An arginine sits on a loop of our target, and the starting nanobody meets it with both charges at once: a glutamate forms a salt bridge while another arginine presses close. The target is a PD(D/E)XK endonuclease domain-containing protein from the Terrabacteria group.

Here is its sequence: MAKTPRIDNALIGAAGVHFVASELSRRGLIALPTTRNTRGIDVVIVDTNGRWYANVQVKTSKKKARFWLLGKKFLEFSGRNNYYAFVRFLSDERRFEVFLERADNVLRRAQRVQEERRRKGSKTLPSWHLPKDETQLTKVRQQWEAFGTSLG

And here is the starting nanobody: QVQLVESGGGLVQAGGSLRLSCAASGSNFRVFYMGWYRQAPGKERELVAAIMVDRPPDYADSVKGRFTISRDNAKNTVYLQMNSLKPEDTAVYYCNFRVLREGRYNVEMEEYWGKGTPVTVSS

In silico complex, binder last:
Amino acid sequence: MAKTPRIDNALIGAAGVHFVASELSRRGLIALPTTRNTRGIDVVIVDTNGRWYANVQVKTSKKKARFWLLGKKFLEFSGRNNYYAFVRFLSDERRFEVFLERADNVLRRAQRVQEERRRKGSKTLPSWHLPKDETQLTKVRQQWEAFGTSLG
Amino acid sequence: QVQLVESGGGLVQAGGSLRLSCAASGSNFRVFYMGWYRQAPGKERELVAAIMVDRPPDYADSVKGRFTISRDNAKNTVYLQMNSLKPEDTAVYYCNFRVLREGRYNVEMEEYWGKGTPVTVSS
């Protein structure tokens, strides 16, 4: 009987960050790691001319997740240059899937959901949920090209 | 705060050489782009040469083979070795640094320009 390897949450997080950085690099963007002094931002992306930048928080699940927790201080990541990359592993396809979204959109939706849950007496941990609507899901899944478009 | 100090300009005869340098001082920043630009009278500022992290140096076509950009990471200093100078190279040369300033919860890109160093190439 083979033992199931234990995978450290830090290693899964690192795998997600490396995957996102790799995908952006092959699309002609420069991915720069952040220092240990910066909390929450995993990758800074710059264009090849050094004219704009984006800050990316990477949230990774080793399961086929339908939501990700944002952290209690999620509102501090507001800003037009800030993005989330939500990553999950598709075990049947042996690949990561990435959902990219502007931080301000993520925060706005998470606040709305959190307020609705609070009114119903529910626990209010901030989270981002996959859209149920396939059209909206496709928009979020295709964000790699939106990065390229936003660069220009 | 980042401060840029340029040096190495001046008057030189055609065919001669000059070496420009630009040093960045300050704290809490990481340089990802170092460049040299120039502006001749009546013309727009143009890129001469640049070094960007993880990329080979980039040169304007007009200076390829004559100019060499280099950096000293320990000193946050960029150099421009200008050989085989021509009167058309006469301009004010500006160094340009682009940095990432990392705070606890945010990273911001900042751009800094030197004051410019005149280069005159005479016949």

Every structure and binding outcome here is a computational estimate, and none has been measured. Numbering runs sequentially along each chain, without an antibody scheme. Mutations are always in the binder, and the residues they touch are the target's. We compare each mutant with the parent sequence, the best design so far.

We begin with V53T and G103A. In CDR2, V53 rests on target L32, and in CDR3, the G103 backbone hydrogen-bonds to T38. When these are introduced, the predicted complex is about as tight as before, so the parent sequence stays. Both contacts survive, which may explain the tolerance.

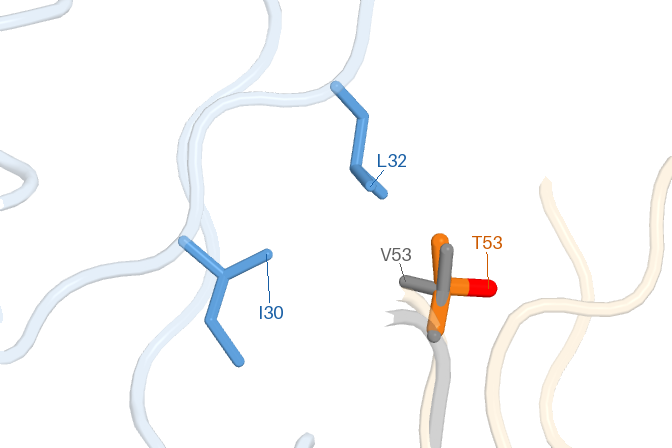
V53T beside target I30 and L32, with the old side chain gray, the new one orange and target residues blue. The close-ups each come from a single predicted structure, whose polar contacts are dashed; the text follows the consensus of the predictions, so the two can differ.

Next, the binder is changed by F32Q and V107L. F32, in CDR1, covers target L32, V46 and G50, while V107, in CDR3, sits against I41 and V44 and bonds through its backbone to N55. What follows is a large predicted impairment. No reliable pose emerges, though glutamine may suit that greasy patch poorly.

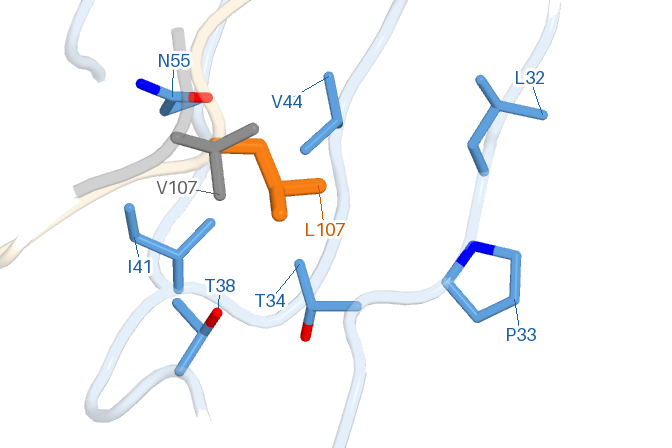
V107L, overlaid on the earlier pose, near target I41, V44 and N55.

Now take F32M and V53I, replacing residues that both lean on target L32. The predicted direction for binding is downward. Both positions stay hydrophobic, so shape may matter, but the binder cannot be placed with confidence.

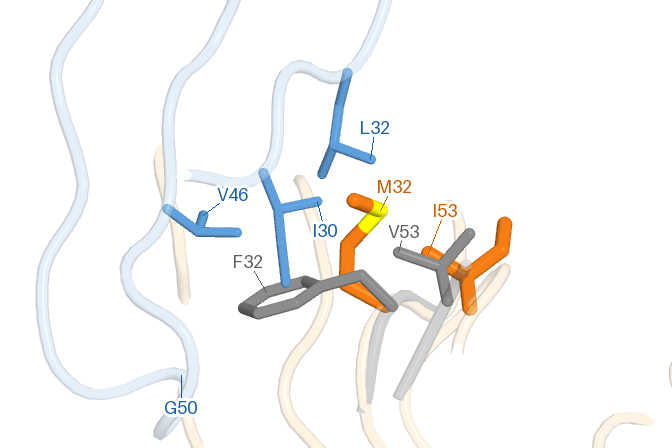
F32M and V53I, overlaid on the earlier pose, near target I30, L32 and V46.

N106Q and V107I alter neighbors that both hydrogen-bond to target N55. With them in place, predicted binding rises, and this mutant becomes the parent sequence. Q106 bonds to N82 and the backbones of E76 and S78, while I107 keeps valine's contacts and adds T38. Each side chain gains a carbon, and the extra reach of either could be responsible.

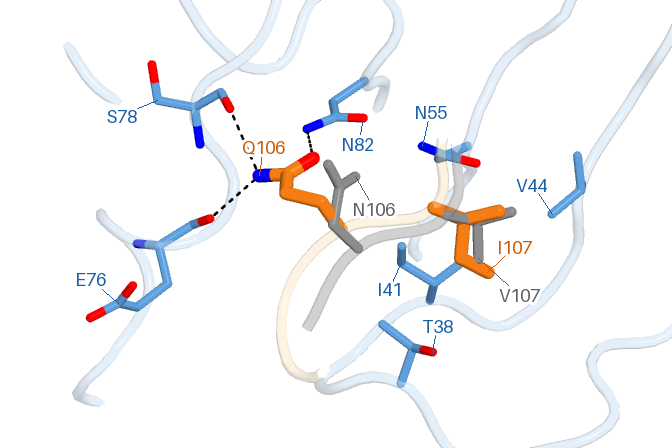
V107I and N106Q among target T38, I41, V44, N55, E76, S78 and N82.

Consider R30H and R104Y. R30 touches target T35 and bonds to the P33 backbone, while R104 pairs backbone to backbone with R39. Modelled engagement is reduced relative to the parent sequence. H30 holds no steady contact and Y104 only grazes R39, so the lost hydrogen bonds probably matter.

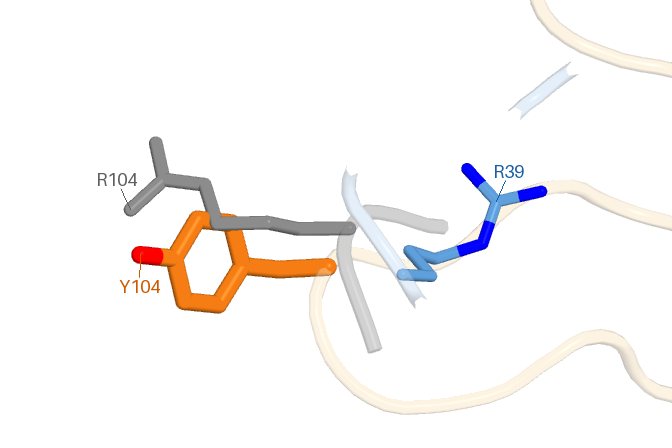
R104Y beside target R39.

Q106E and I107L revisit the glutamine reaching target E76 and the isoleucine against T38, I41 and V44. When they are introduced, the predicted complex is far weaker. E106 loses glutamine's hydrogen bonds, plausibly because a carboxylate cannot donate them, and L107 trades I41 for T34.

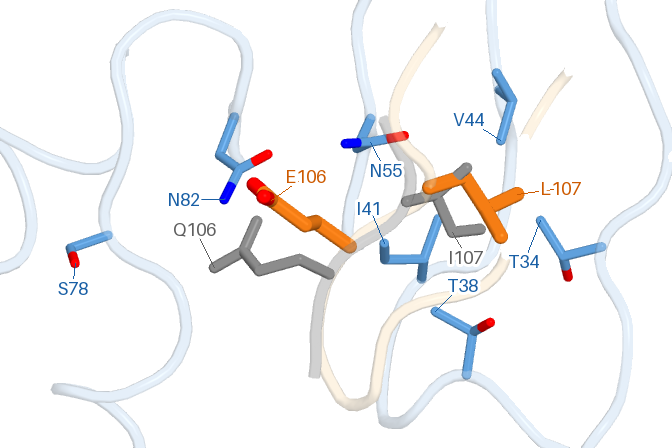
I107L and Q106E near target T34, I41, V44, S78 and N82.

The binder is next changed by Y33A and R55V. Y33 brushes target N49, and R55 lies across I30 and T48. Severe impairment follows in the prediction. The nanobody adopts a different pose, with V55 against target R108, suggesting that one or both larger side chains helped position it.

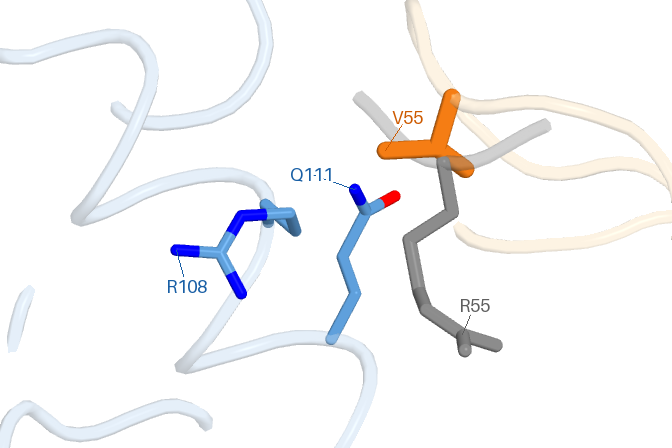
R55V near target R108 and Q111, with the old binder overlaid on the new pose.

What about I107V with E108I? I107 nestles against target T38, I41 and V44, whereas E108 hardly reaches Y53. Predicted binding heads steeply downward. Without a dependable pose, contacts cannot tell us why.

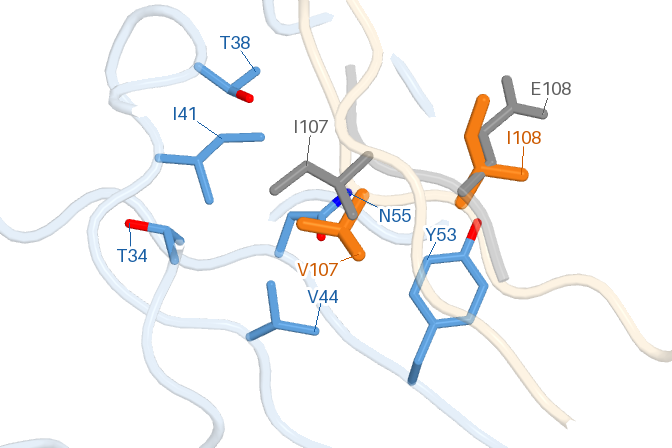
I107V and E108I, overlaid on the earlier pose, near target I41, V44 and Y53.

F32L and D54L replace the ring on target L32, V46 and G50, and an aspartate skimming I30 and A31. With both in place, predicted binding rises, and we carry them into the parent sequence. Binder L32 makes only glancing contact, but L54 settles onto I30. Exchanging a charge for a hydrophobe there seems favorable, although neither mutation is tested alone.

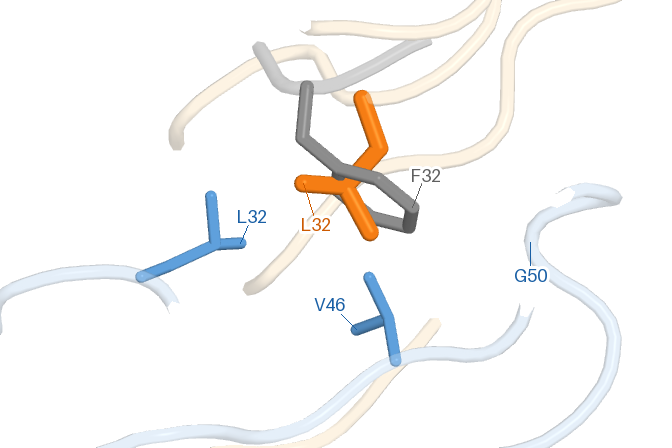
F32L beside target L32, V46 and G50.

L32W and I107M change that lightly engaged leucine and the isoleucine on target T38, I41 and V44. Computed engagement is greatly reduced. No trustworthy pose results, so tryptophan's bulk and methionine's flexibility are only suspects.

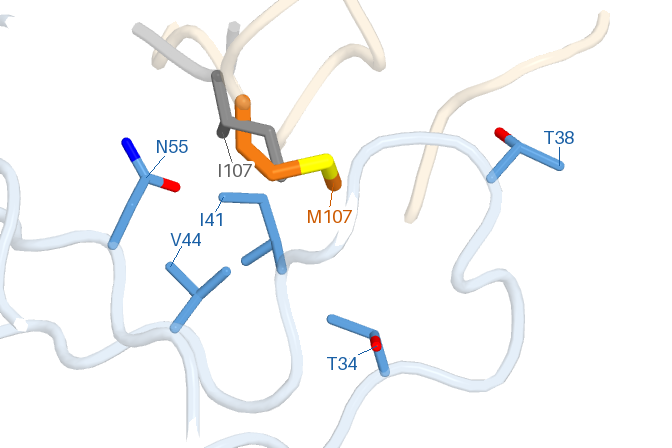
I107M near target T38, I41 and V44.

At those same positions, L32F and I107V restore the starting residues. When they return, the modelled complex is much weaker. F32 regains V46 and G50, but V107 lets go of T38 and I41, and binder L54 leaves I30. Those losses apparently outweigh the recovered packing.

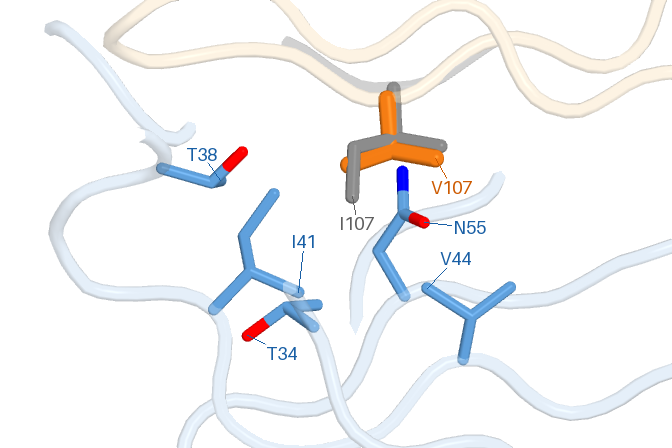
I107V near target T38, I41 and V44.

Now the binder is changed by R104Q and M109G. R104 has its backbone bond to target R39, and M109 lies over G50, R51 and Y53. The expected result is a major impairment. The pose is uncertain, but glycine offers no side chain to pack and may loosen the loop.

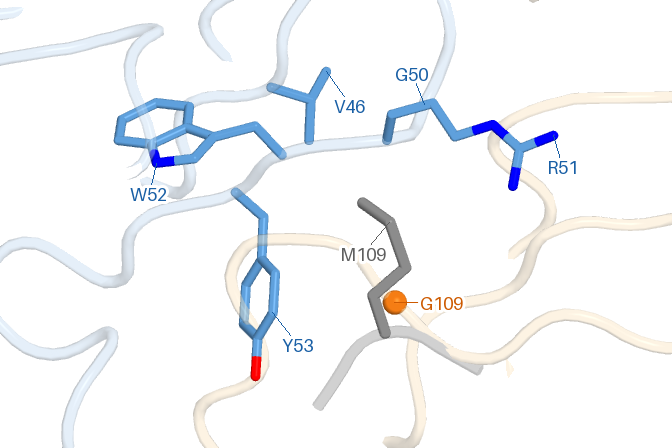
M109G, overlaid on the earlier pose, near target G50, R51 and Y53.

L100F and R104S replace the leucine on target V44 and the arginine paired with R39. The predicted direction is sharply downward. F100 adds V46, yet S104 loses the backbone bond, and CDR2 sheds contacts with I30, T48 and N49. A local gain may be costing the fit elsewhere.

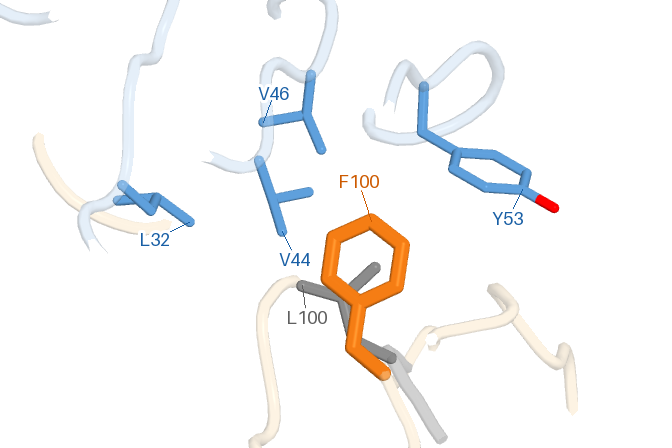
L100F near target L32, V44, V46 and Y53.

Y33L and L100G change the tyrosine grazing target N49 and the leucine resting on V44. With these in place, predicted binding falls a long way. There is no credible pose, though uncovering V44 is a plausible cost.

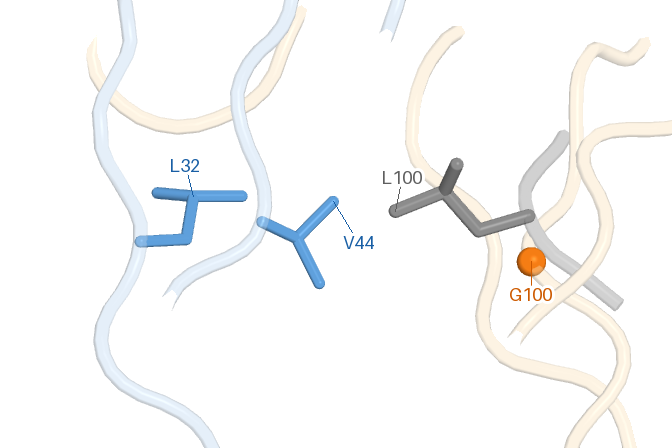
L100G beside target L32 and V44.

L100Y and I107V alter residues that both contact target V44. Modelled engagement is far below that of the parent sequence. The placement is again unreliable, leaving the cause unresolved.

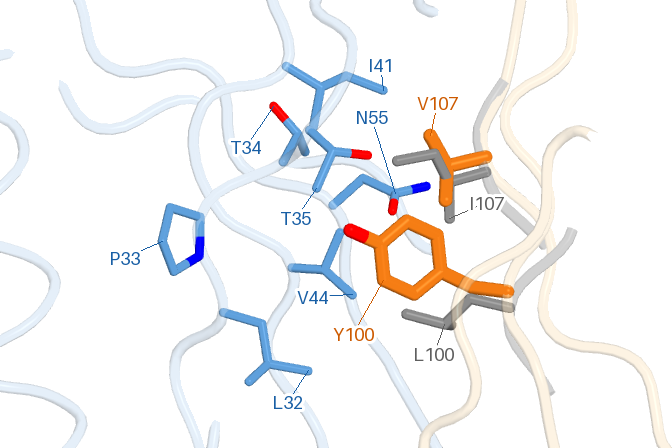
I107V and L100Y near target L32, I41, V44 and N55.

Take M52W and R104D. M52 spans target I30, V46 and the loop from T48 to G50, while R104 holds the R39 backbone. When these mutations are introduced, the predicted complex is far weaker. W52 bonds to the T48 backbone but leaves I30, as does binder L54. D104 scarcely meets R39, suggesting that an opposite charge is no substitute for backbone pairing.

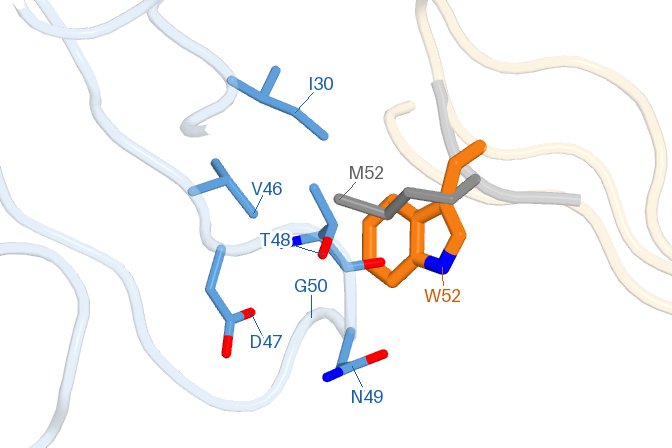
M52W near target I30, V46, T48, N49 and G50.

The binder is then changed by M52S and M109F, replacing the methionines that meet target G50 and its neighbors. What follows is a predicted impairment. S52 has only a bond to the T48 backbone, and F109 shifts onto V44 and V46. Binder L100 loses V44 and I107 loses N55, perhaps because the ring displaces them.

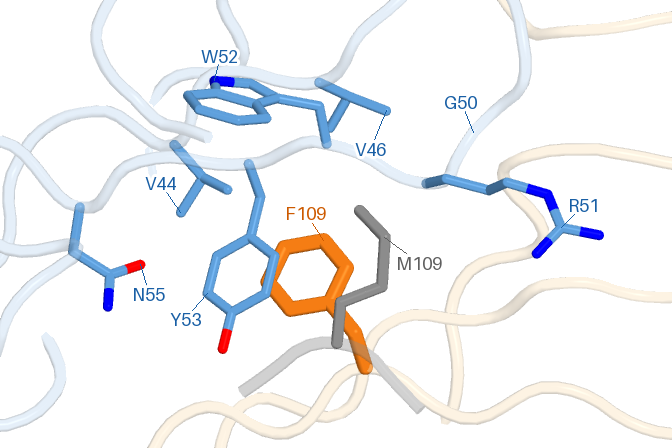
M109F near target V44, V46, G50, R51 and Y53.

G103P and Y105R change the glycine bonded to target T38 and the tyrosine lying on R39 and E76. Computed binding moves strongly downward. R105 forms a salt bridge with E76 but approaches positively charged K73, and the backbone bonds to T38 and R39 disappear. Proline, rigid and lacking an amide hydrogen, may distort this turn.

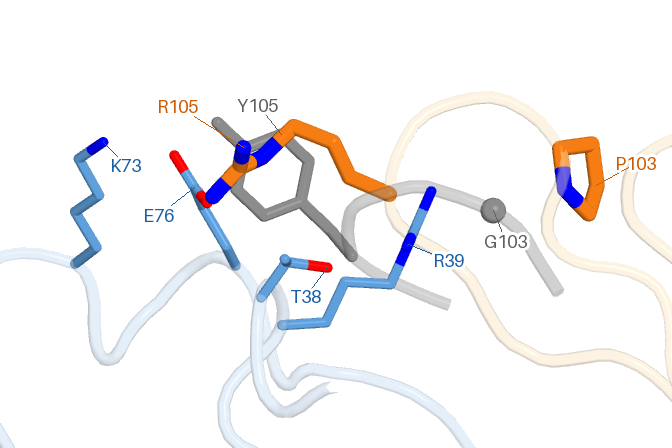
Y105R and G103P near target T38, R39, K73 and E76.

So the best design carries F32L, D54L, N106Q and V107I. It is predicted to bind far better than the start, with moderate confidence in the modelled interface.

Its sequence is: QVQLVESGGGLVQAGGSLRLSCAASGSNFRVLYMGWYRQAPGKERELVAAIMVLRPPDYADSVKGRFTISRDNAKNTVYLQMNSLKPEDTAVYYCNFRVLREGRYQIEMEEYWGKGTPVTVSS

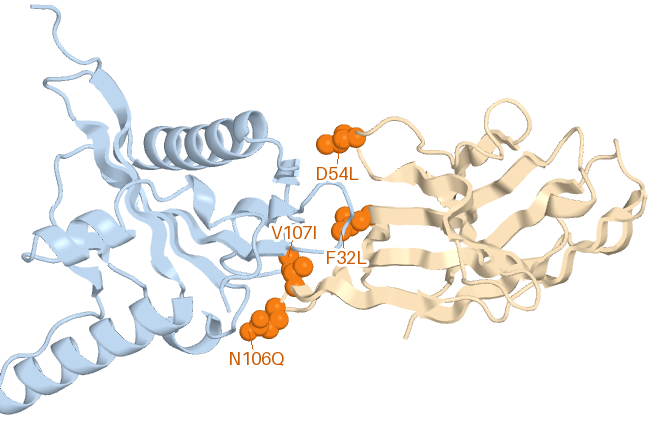
The final complex, with the target pale blue, the binder pale orange and side chains that differ from the start as orange spheres.

What does this target want? Because mutations came in pairs, each preference is an inference. The predictions favor aliphatic side chains over its hydrophobic surface: binder I107 against T38, I41 and V44, L100 on V44, and L54 on I30. They favor flexible methionines at binder positions 52 and 109 around target G50, and the long R55 across I30 and T48.

Around that core, they favor keeping the hydrogen bonds from binder R30 to P33 and from the G103 and R104 backbones to T38 and R39. Our opening arginine, target R51, keeps its salt bridge with binder E111, though no mutant tests it. The predictions discourage aromatic rings at binder positions 52, 100 and 109, cutting those residues down to glycine or serine, proline at 103, and even close substitutes for isoleucine at 107.